The nanobody in this study covered a mostly helical patch on the chaperone modulatory protein CbpM of Gammaproteobacteria. The end of one helix and the loop after it lay beside a second helical stretch, forming a surface of hydrophobic side chains mixed with acidic ones. All structures here were computed, so every effect on binding is a prediction rather than a measurement.

Target sequence: MDIHITLQEVCSSTGLSRETVIDIVDHGIVEPQGDRPELWRFDDQCLCIVQRARRLREDLELNWQGIALVIELLEHRDRLKTENEALLRRLQRFDSHQS

Starting nanobody: QVQLVESGGGPVEAGGSLRLSCAASGRTFSIYNMAWFRQAPGKEREFLSVLSWITGRTSIADSVKGRFTMSRDPAKITVYLQMNGLKPEDTAVYYCAASTLPRLVAGRRPRYYADWGQGTQVTVSS

Backbone model:
């Protein structure tokens, strides 16, 4: 079962202010369930992304727009990597069956 | 400012197809996502699809998956919505929207879009 935590729990877990987590959501870095901050529920993927956003902010002095772009590109790279690995495994099985 | 112009709407018989176009002009260098929404009378805007300009990836709403496809012209800031197997419940005003936020996950909610077209009417008769 995935973790589903509130805005207050995200703040406690990450050390980020409420306003900072709201900024992260407003820039589309994560998209929790719920229509407003008091109703938000964050899963473990959201929490992981918030932690990454915090580290990028602290380490690289990026604004939230830049952080959103970095995270999007990293996720795209990971999807391409997964697809490439799947294709390679398919080719290896094909070669094995032919030999 | 970004200006968005939709075209290609109109009447169509059930089971038919239409291709909508949306051309962007103005300060287009800041566009990261372009999306299609629709709005039937008395209903809220419904997300249909979004395309990331940076990666070329698309996401499409489950309700139209398999029938609608979003694409782009790589030479222009233009996106398309190919609509097949149209049903009377697809009747709506279709809107193109553009966002400066680079996250595709943010692309499903209207509040993330600063620039909107005027809309094009699609009417599907039985």
């Amino acid at each position: 079962m995935d973790i589903h935590i509130t805005l207050q729990e995200v703040c406690s877990s990450t050390g980020l202010s409420r306003e900072t987590v709201i900024d992260i959501v407003d820039h589309g870095i994560v998209e929790p369930q719920g229509d407003r901050p008091e109703l938000w529920r964050f899963d473990d993927q959201c929490l992981c992304i918030v932690q990454r956003a915090r580290r990028l902010r602290e380490d690289l002095e990026l604004n939230w727009q830049g952080i959103a772009l970095v995270i999007e590109l990293l996720e795209h790279r990971d999807r391409l990597k997964t697809e490439n690995e799947a294709l390679l495994r398919r080719l290896q099985r094909f070669d094995s069956h032919q030999s | 400012q970004v200006q968005l112009v939709e075209s290609g709407g109109g009447p169509v018989e059930a089971g038919g197809s239409l291709r909508l176009s949306c051309a962007a002009s103005g300060r287009t260098f800041s566009i990261y996502n372009m999306a299609w929404f629709r709005q039937a009378p008395g209903k809220e805007r419904e997300f249909l699809s979004v395309l990331s300009w940076i990666t070329g990836r698309t996401s499409i709403a489950d309700s139209v998956k398999g029938r609608f496809t979003m694409s782009r012209d790589p030479a222009k800031i233009t996106v398309y919505l190919q609509m097949n197997g149209l049903k009377p419940e697809d009747t709506a005003v279709y809107y193109c929207a553009a966002s400066t936020l680079p996250r595709l996950v943010a692309g499903r909610r209207p509040r993330y879009y600063a620039d909107w077209g005027q809309g094009t009417q699609v009417t599907v008769s039985s």

Each round applied a pair of mutations to the current lead, the best design up to that point.

In round 1, Arg103Tyr and Arg109Lys, introduced into the starting nanobody, produced a large loss in predicted binding. Both sat in CDR3, the binder's third hypervariable loop. Arg103 had rested against target Gly28, Ile29 and Ala68, hydrogen-bonded to the target backbone and formed salt bridges with Glu72 and Glu75, while Arg109 had paired with target Glu31. The variant could not be placed reliably on the target. Since lysine keeps a positive charge and tyrosine does not, position 103 was the likelier cause.

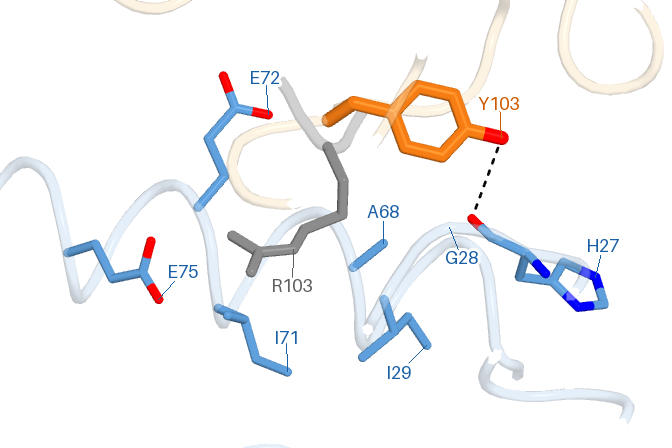
Arg103Tyr, with the old side chain in gray, the new one in orange and target residues, including Ile29, Glu72 and Glu75, in blue. Only one of the repeated predictions is pictured each time, with dashes for its possible hydrogen bonds; only those that persist from model to model count as bonds in the text.

In round 2, the binder with Thr55Ser and Leu101Asn was expected to bind more avidly than the current lead. In CDR2, serine kept threonine's contact with target His76. In CDR3, Leu101 had leaned on target His27, whereas asparagine hydrogen-bonded to that residue's backbone. An amide may suit the exposed backbone at a helix end, though neither mutation was tested alone. Both were carried forward.

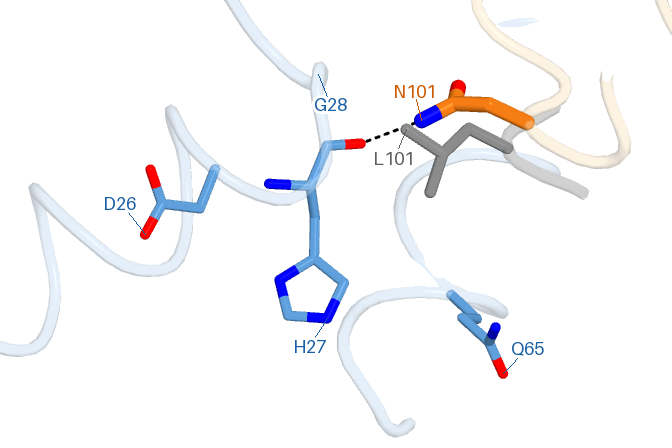
Leu101Asn beside target Asp26, His27, Gly28 and Gln65.

Round 3 brought Tyr32His and Ile54Phe, and modelled engagement with the target faded. Tyr32 in CDR1 had packed against target Leu69, which the smaller, more polar histidine only grazed. Ile54 in CDR2 had touched target Glu72 and Leu73, but phenylalanine kept only Leu73. Thinner packing along this helix probably explained the decline, and the pair was dropped.

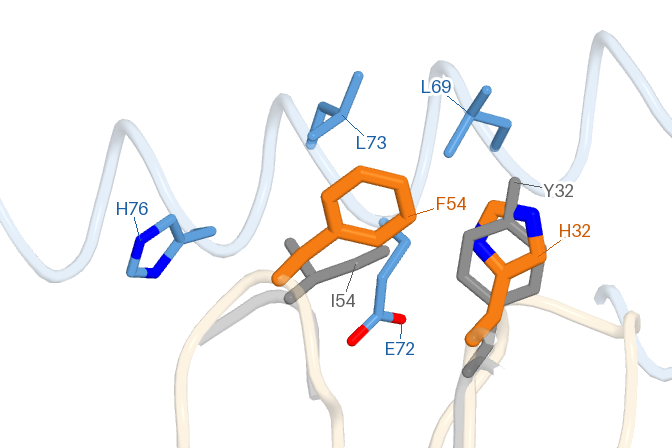
Ile54Phe and Tyr32His near target Leu69, Glu72, Leu73 and His76.

Adding Arg57Gln and Arg103Asp in round 4 was predicted to make binding far weaker, and no dependable binding mode emerged. Arg57 in CDR2 had lain against the like-charged target Arg79, but had also formed a salt bridge with target Glu83, so neutralizing it offered a mixed bargain. Aspartate at 103 would face target Glu72 and Glu75 with their own charge, a likely source of repulsion.

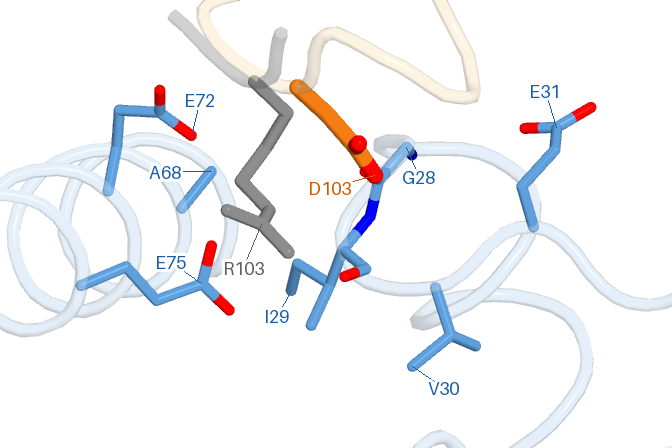
Arg103Asp overlaid on the earlier design's pose, near target Ile29, Glu72 and Glu75.

In round 5, introducing Val105Ile and Tyr112His raised predicted binding. Within CDR3, Val105 had only brushed the target loop, while the larger isoleucine packed against its Glu31. Tyr112 had contacted target Gly28 and hydrogen-bonded to the Val25 backbone, and histidine bonded to Glu31 instead. Binder Arg103 also gained contact with target Ile71, and binder Arg111 picked up a hydrogen bond to the Val25 backbone. The pair seemed to seat CDR3 more snugly, and both mutations joined the current lead.

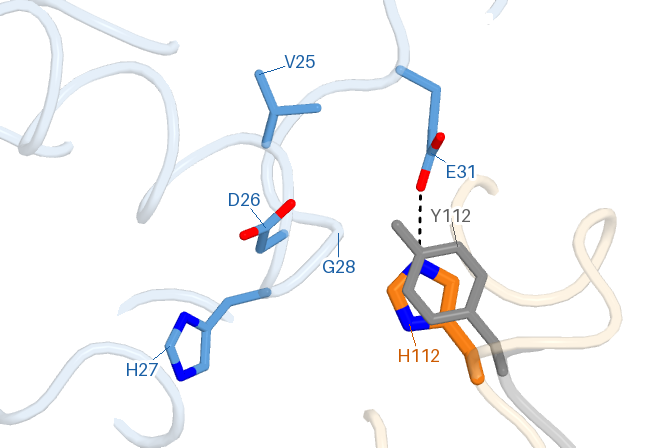
Tyr112His beside target Val25, Gly28 and Glu31.

Introduced into the current lead in round 6, Tyr32Trp and Arg103Gly produced a steep loss in computed binding. The variant had no trustworthy placement. Glycine has no side chain to replace arginine's salt bridges or its packing against target Ile29, Ala68 and Ile71. Any effect of the larger tryptophan ring beside target Leu69 could not be separated from that loss.

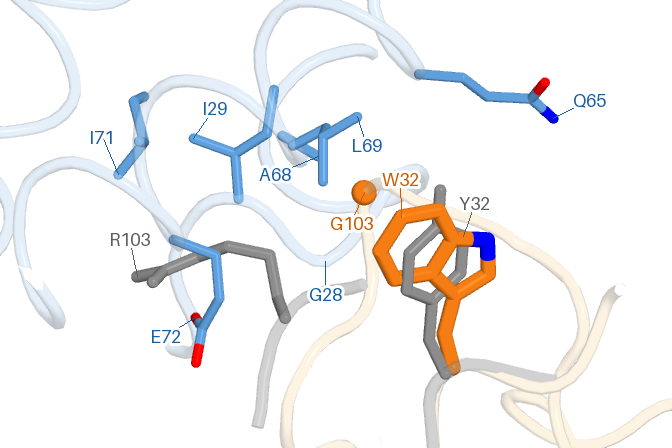
Arg103Gly and Tyr32Trp overlaid on the earlier design's pose, near target Ile29, Leu69 and Glu72.

The round 7 binder, with Ile54His and Arg111His, was expected to bind less avidly than the current lead. Ile54 had been only lightly touching the target helix, while Arg111 in CDR3 had hydrogen-bonded to the backbone of target Val25 and Asp26. Neither histidine held a lasting contact, and at 111 the ring was probably too short to reach.

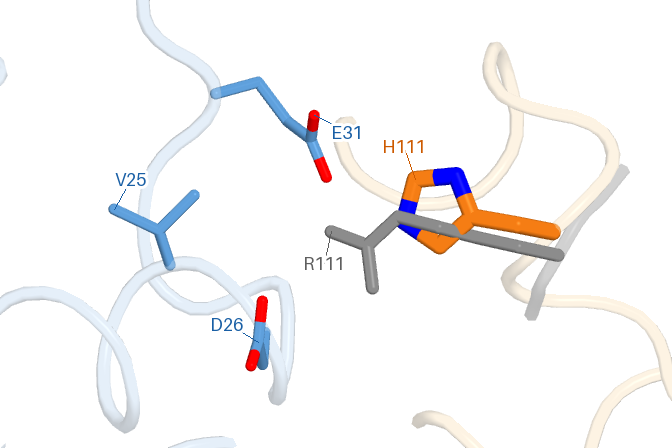
Arg111His near target Val25, Asp26 and Glu31.

With Asn101Asp and Ile105Pro in round 8, predicted engagement faded sharply, leaving no credible complex. Unlike asparagine, a charged aspartate side chain cannot donate a hydrogen bond to the backbone of target His27. Proline would restrict the CDR3 backbone and remove the isoleucine that had met target Glu31. Either change could have been responsible.

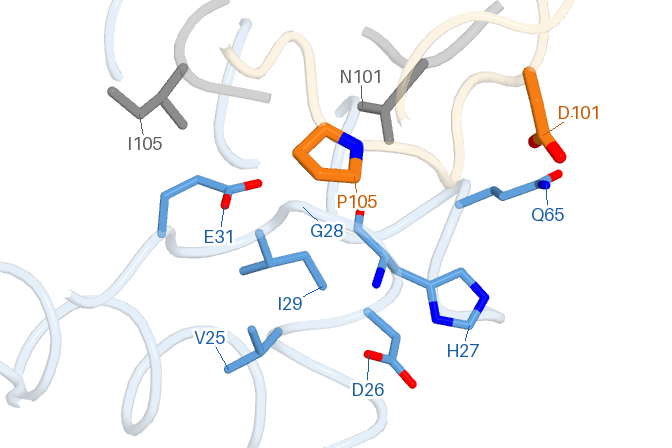
Ile105Pro and Asn101Asp overlaid on the earlier design's pose, near target His27 and Glu31.

In round 9, adding Tyr32Leu and Asn101Pro made modelled binding much weaker. The mutations removed the ring that had covered target Leu69 and the amide that had bonded to target His27. Proline may also have distorted CDR3, but the complex was too uncertain to show this.

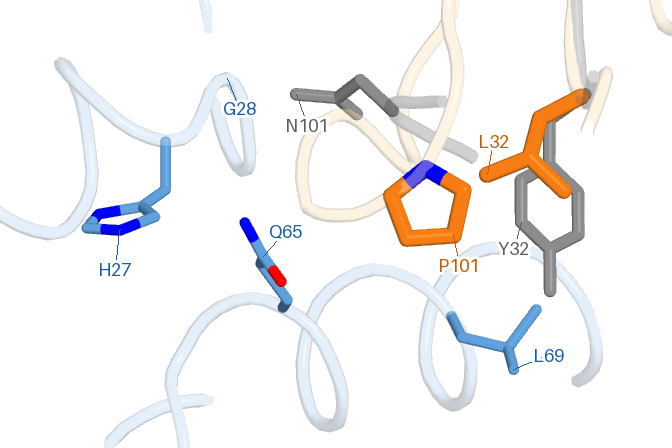
Asn101Pro and Tyr32Leu overlaid on the earlier design's pose, near target His27, Gln65 and Leu69.

Introducing Pro102Lys and Ala106Gly in round 10 greatly lowered predicted binding, with no reliable fit found. In CDR3, Pro102 had nestled against target Ala68 and Leu69, and Ala106 against target Gly28. A long, charged lysine seemed ill suited to that nonpolar spot, and losing a proline while gaining a glycine could have loosened the loop.

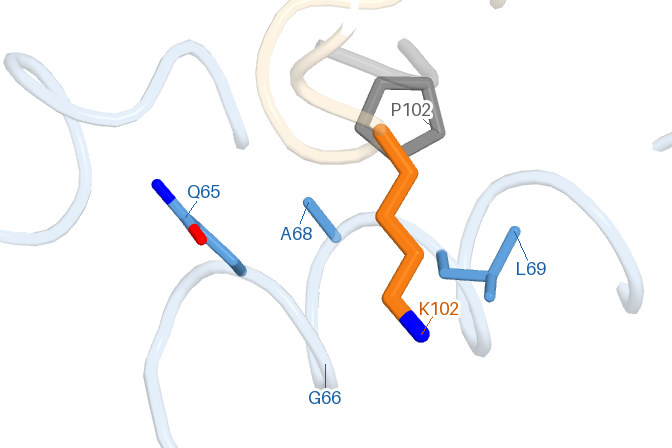
Pro102Lys overlaid on the earlier design's pose, near target Gln65, Ala68 and Leu69.

In round 11, Arg103His and Arg109Asn produced a large loss in expected binding. The arginines had formed salt bridges with target Glu72, Glu75 and Glu31, which asparagine and a mostly uncharged histidine were unlikely to reproduce. The variant's position on the target remained unresolved.

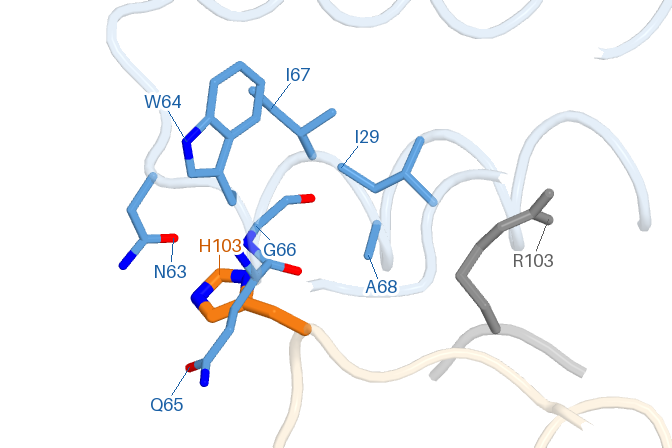
Arg103His overlaid on the earlier design's pose, near target Ile29, Gln65 and Ala68.

The binder with Pro102Gly and Arg103Ala, in round 12, was predicted to bind far less avidly than the current lead. It settled into no convincing orientation. Trimming these neighbours presumably stripped away the packing around target Ala68 along with the charge that had matched target Glu72 and Glu75.

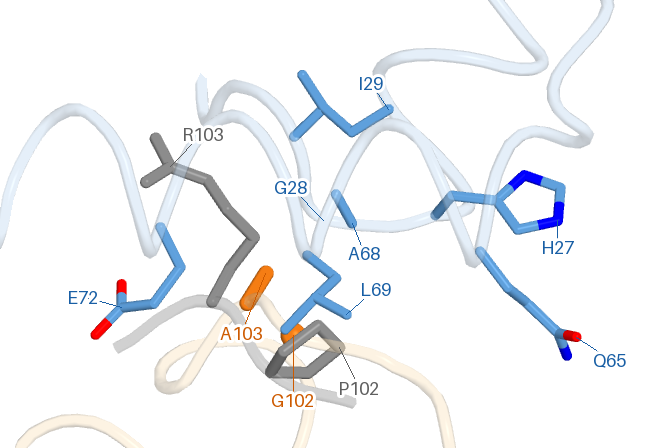
Arg103Ala and Pro102Gly near target Ile29, Ala68, Leu69 and Glu72.

Round 13 brought Ile31Thr and Asn101Gln, and modelled engagement intensified. Binder position 31, in CDR1, had no persistent target contact before or after. Glutamine gave up asparagine's hydrogen bond and only skimmed target His27, Gly28 and Gln65. Elsewhere, binder Ala106 gained contact with target Glu31, and binder Arg111 lost its bond to target Val25. These contacts did not clearly explain the gain. Both mutations were carried forward.

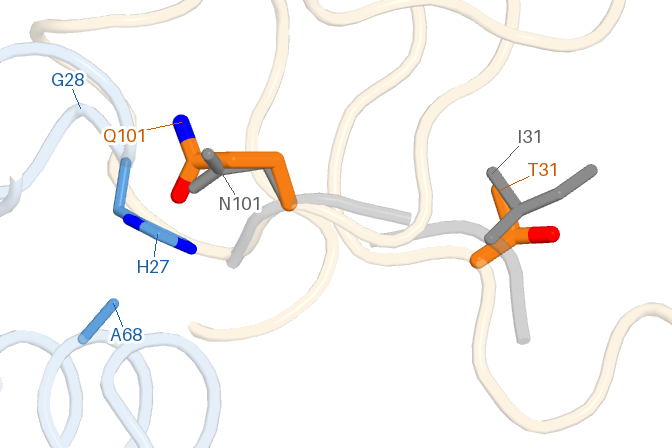
Asn101Gln and Ile31Thr, shown with target His27, Gly28 and Ala68.

Adding Ser52Arg and Arg109Pro in round 14 was expected to make binding far weaker, and gave no dependable complex. Ser52 in CDR2 had just reached target Glu72. Arginine there would complement the charge but might not have had room, while proline at 109 removed the salt-bridge partner of target Glu31 and may have bent CDR3.

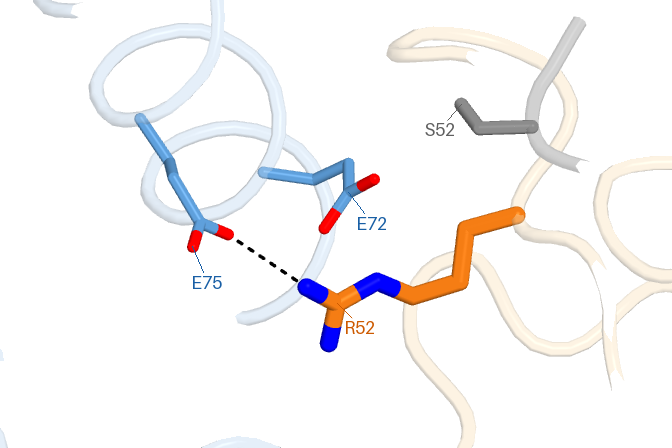
Ser52Arg near target Glu72 and Glu75.

In round 15, introducing Pro102Glu and Ile105Leu lowered computed binding drastically, and the binder could not be positioned with confidence. Leucine's different branching might have upset the packing of Ile105 against target Val30 and Glu31. Glutamate was the harsher change, and together with round 10 it suggested that target Ala68 and Leu69 welcomed neither charge in place of proline.

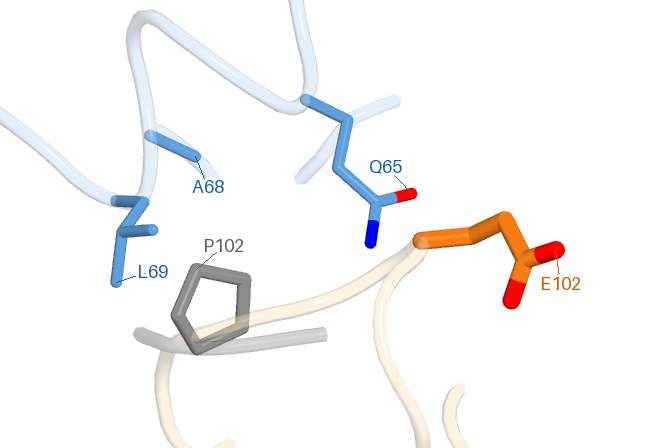
Pro102Glu overlaid on the earlier design's pose, near target Gln65, Ala68 and Leu69.

Introduced in round 16, Tyr32Trp and Ile105Asn produced a loss in predicted binding. Tryptophan still lay against target Leu69, but asparagine lost target Val30 and scarcely met Glu31. Binder Arg111 regained its bond to the target Val25 backbone without making up the difference, which pointed to the value of nonpolar bulk at 105. Because Trp32 was compatible with a bound complex here, the steeper loss in round 6 probably owed more to Arg103Gly.

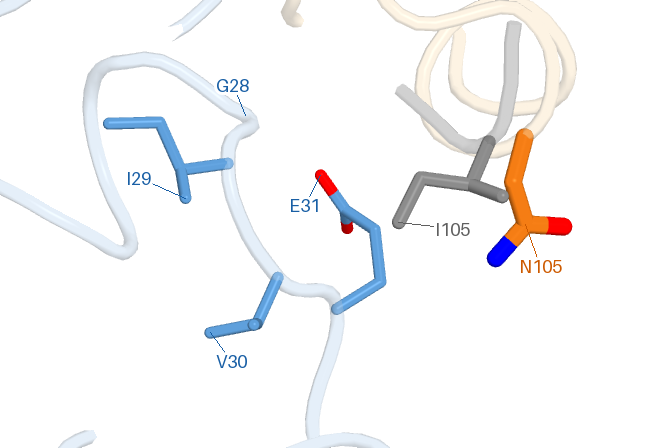
Ile105Asn beside target Gly28, Ile29, Val30 and Glu31.

In round 17, the binder with Arg103His and Ala106Lys was expected to bind much less avidly than the current lead. No reliable arrangement was found. Lysine restored the net charge but at another site, where it may have crowded target Gly28 and Glu31. The location of the positive charge apparently mattered more than the total.

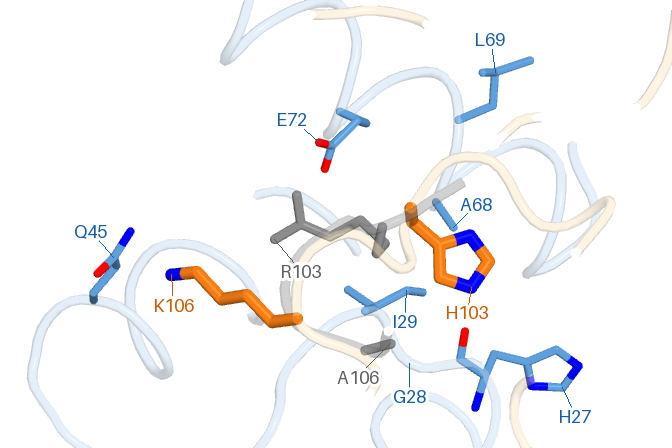
Arg103His and Ala106Lys overlaid on the earlier design's pose, near target Gly28, Ile29 and Glu72.

With Gln101Ser and Arg111His in round 18, predicted engagement faded. Serine kept faint contact with target His27 and Gln65 but not Gly28, and histidine lost arginine's light touch on target Val25, Asp26 and Glu31. Binder Ala106 also slipped off target Glu31. As in round 7, reach may have mattered, even where contacts were light.

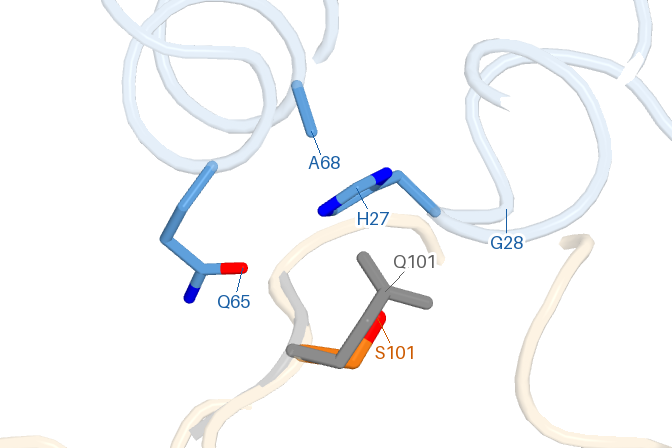
Gln101Ser near target His27, Gly28, Gln65 and Ala68.

In round 19, adding Tyr32Val and Arg103Tyr made modelled binding far weaker and left the binding mode uncertain. Valine was possibly too short to cover target Leu69, and tyrosine at 103 again offered bulk without a charge for target Glu72 and Glu75.

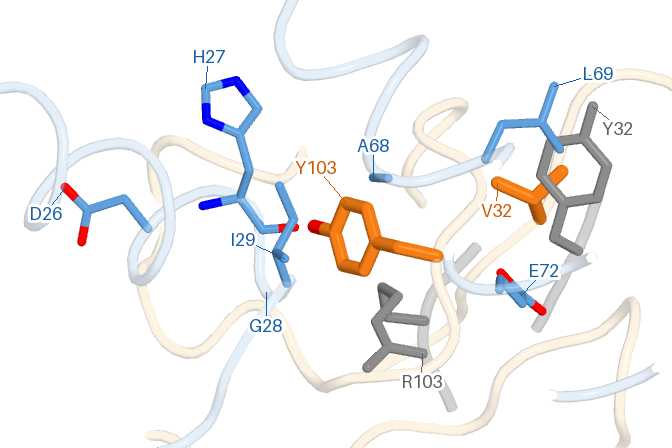
Arg103Tyr and Tyr32Val near target Ile29, Ala68, Leu69 and Glu72.

The best design overall was the lead from round 13, which differed from the start by Ile31Thr, Thr55Ser, Leu101Gln, Val105Ile and Tyr112His. It was predicted to bind far better than the starting nanobody, although its interface was modelled with only moderate confidence.

Final nanobody: QVQLVESGGGPVEAGGSLRLSCAASGRTFSTYNMAWFRQAPGKEREFLSVLSWISGRTSIADSVKGRFTMSRDPAKITVYLQMNGLKPEDTAVYYCAASTQPRLIAGRRPRHYADWGQGTQVTVSS

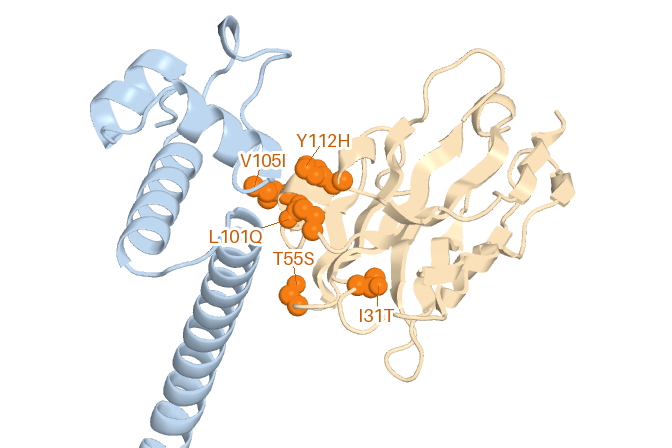
The whole final complex, with the target in pale blue, the binder in pale orange and the side chains that differ from the start as orange spheres.

Taken together, the predictions favored a binder anchored by CDR3. Its centrepiece was Arg103, long enough to pack against target Ile29, Ala68 and Ile71 and charged to pair with Glu72 and Glu75. Every variant lacking it fared far worse, though each carried a second mutation. Around it, the models preferred a rigid, nonpolar Pro102 against target Ala68 and Leu69, isoleucine at 105 and a small alanine at 106 against the target loop, and Arg109 opposite target Glu31. The backbone of binder Thr100 and Leu104 added hydrogen bonds to target Gln65 and Glu72.

At the margins, the predictions favored a neutral amide at binder position 101, a long arginine at 111, a large aromatic ring at 32 over target Leu69, and isoleucine at 54 and a small hydroxyl side chain at 55 along the same target helix. They disfavored pairs of mutations that replaced Arg103, put a charge at 102, brought new prolines or glycines into CDR3, or shortened the side chains reaching toward the target's helix end and loop.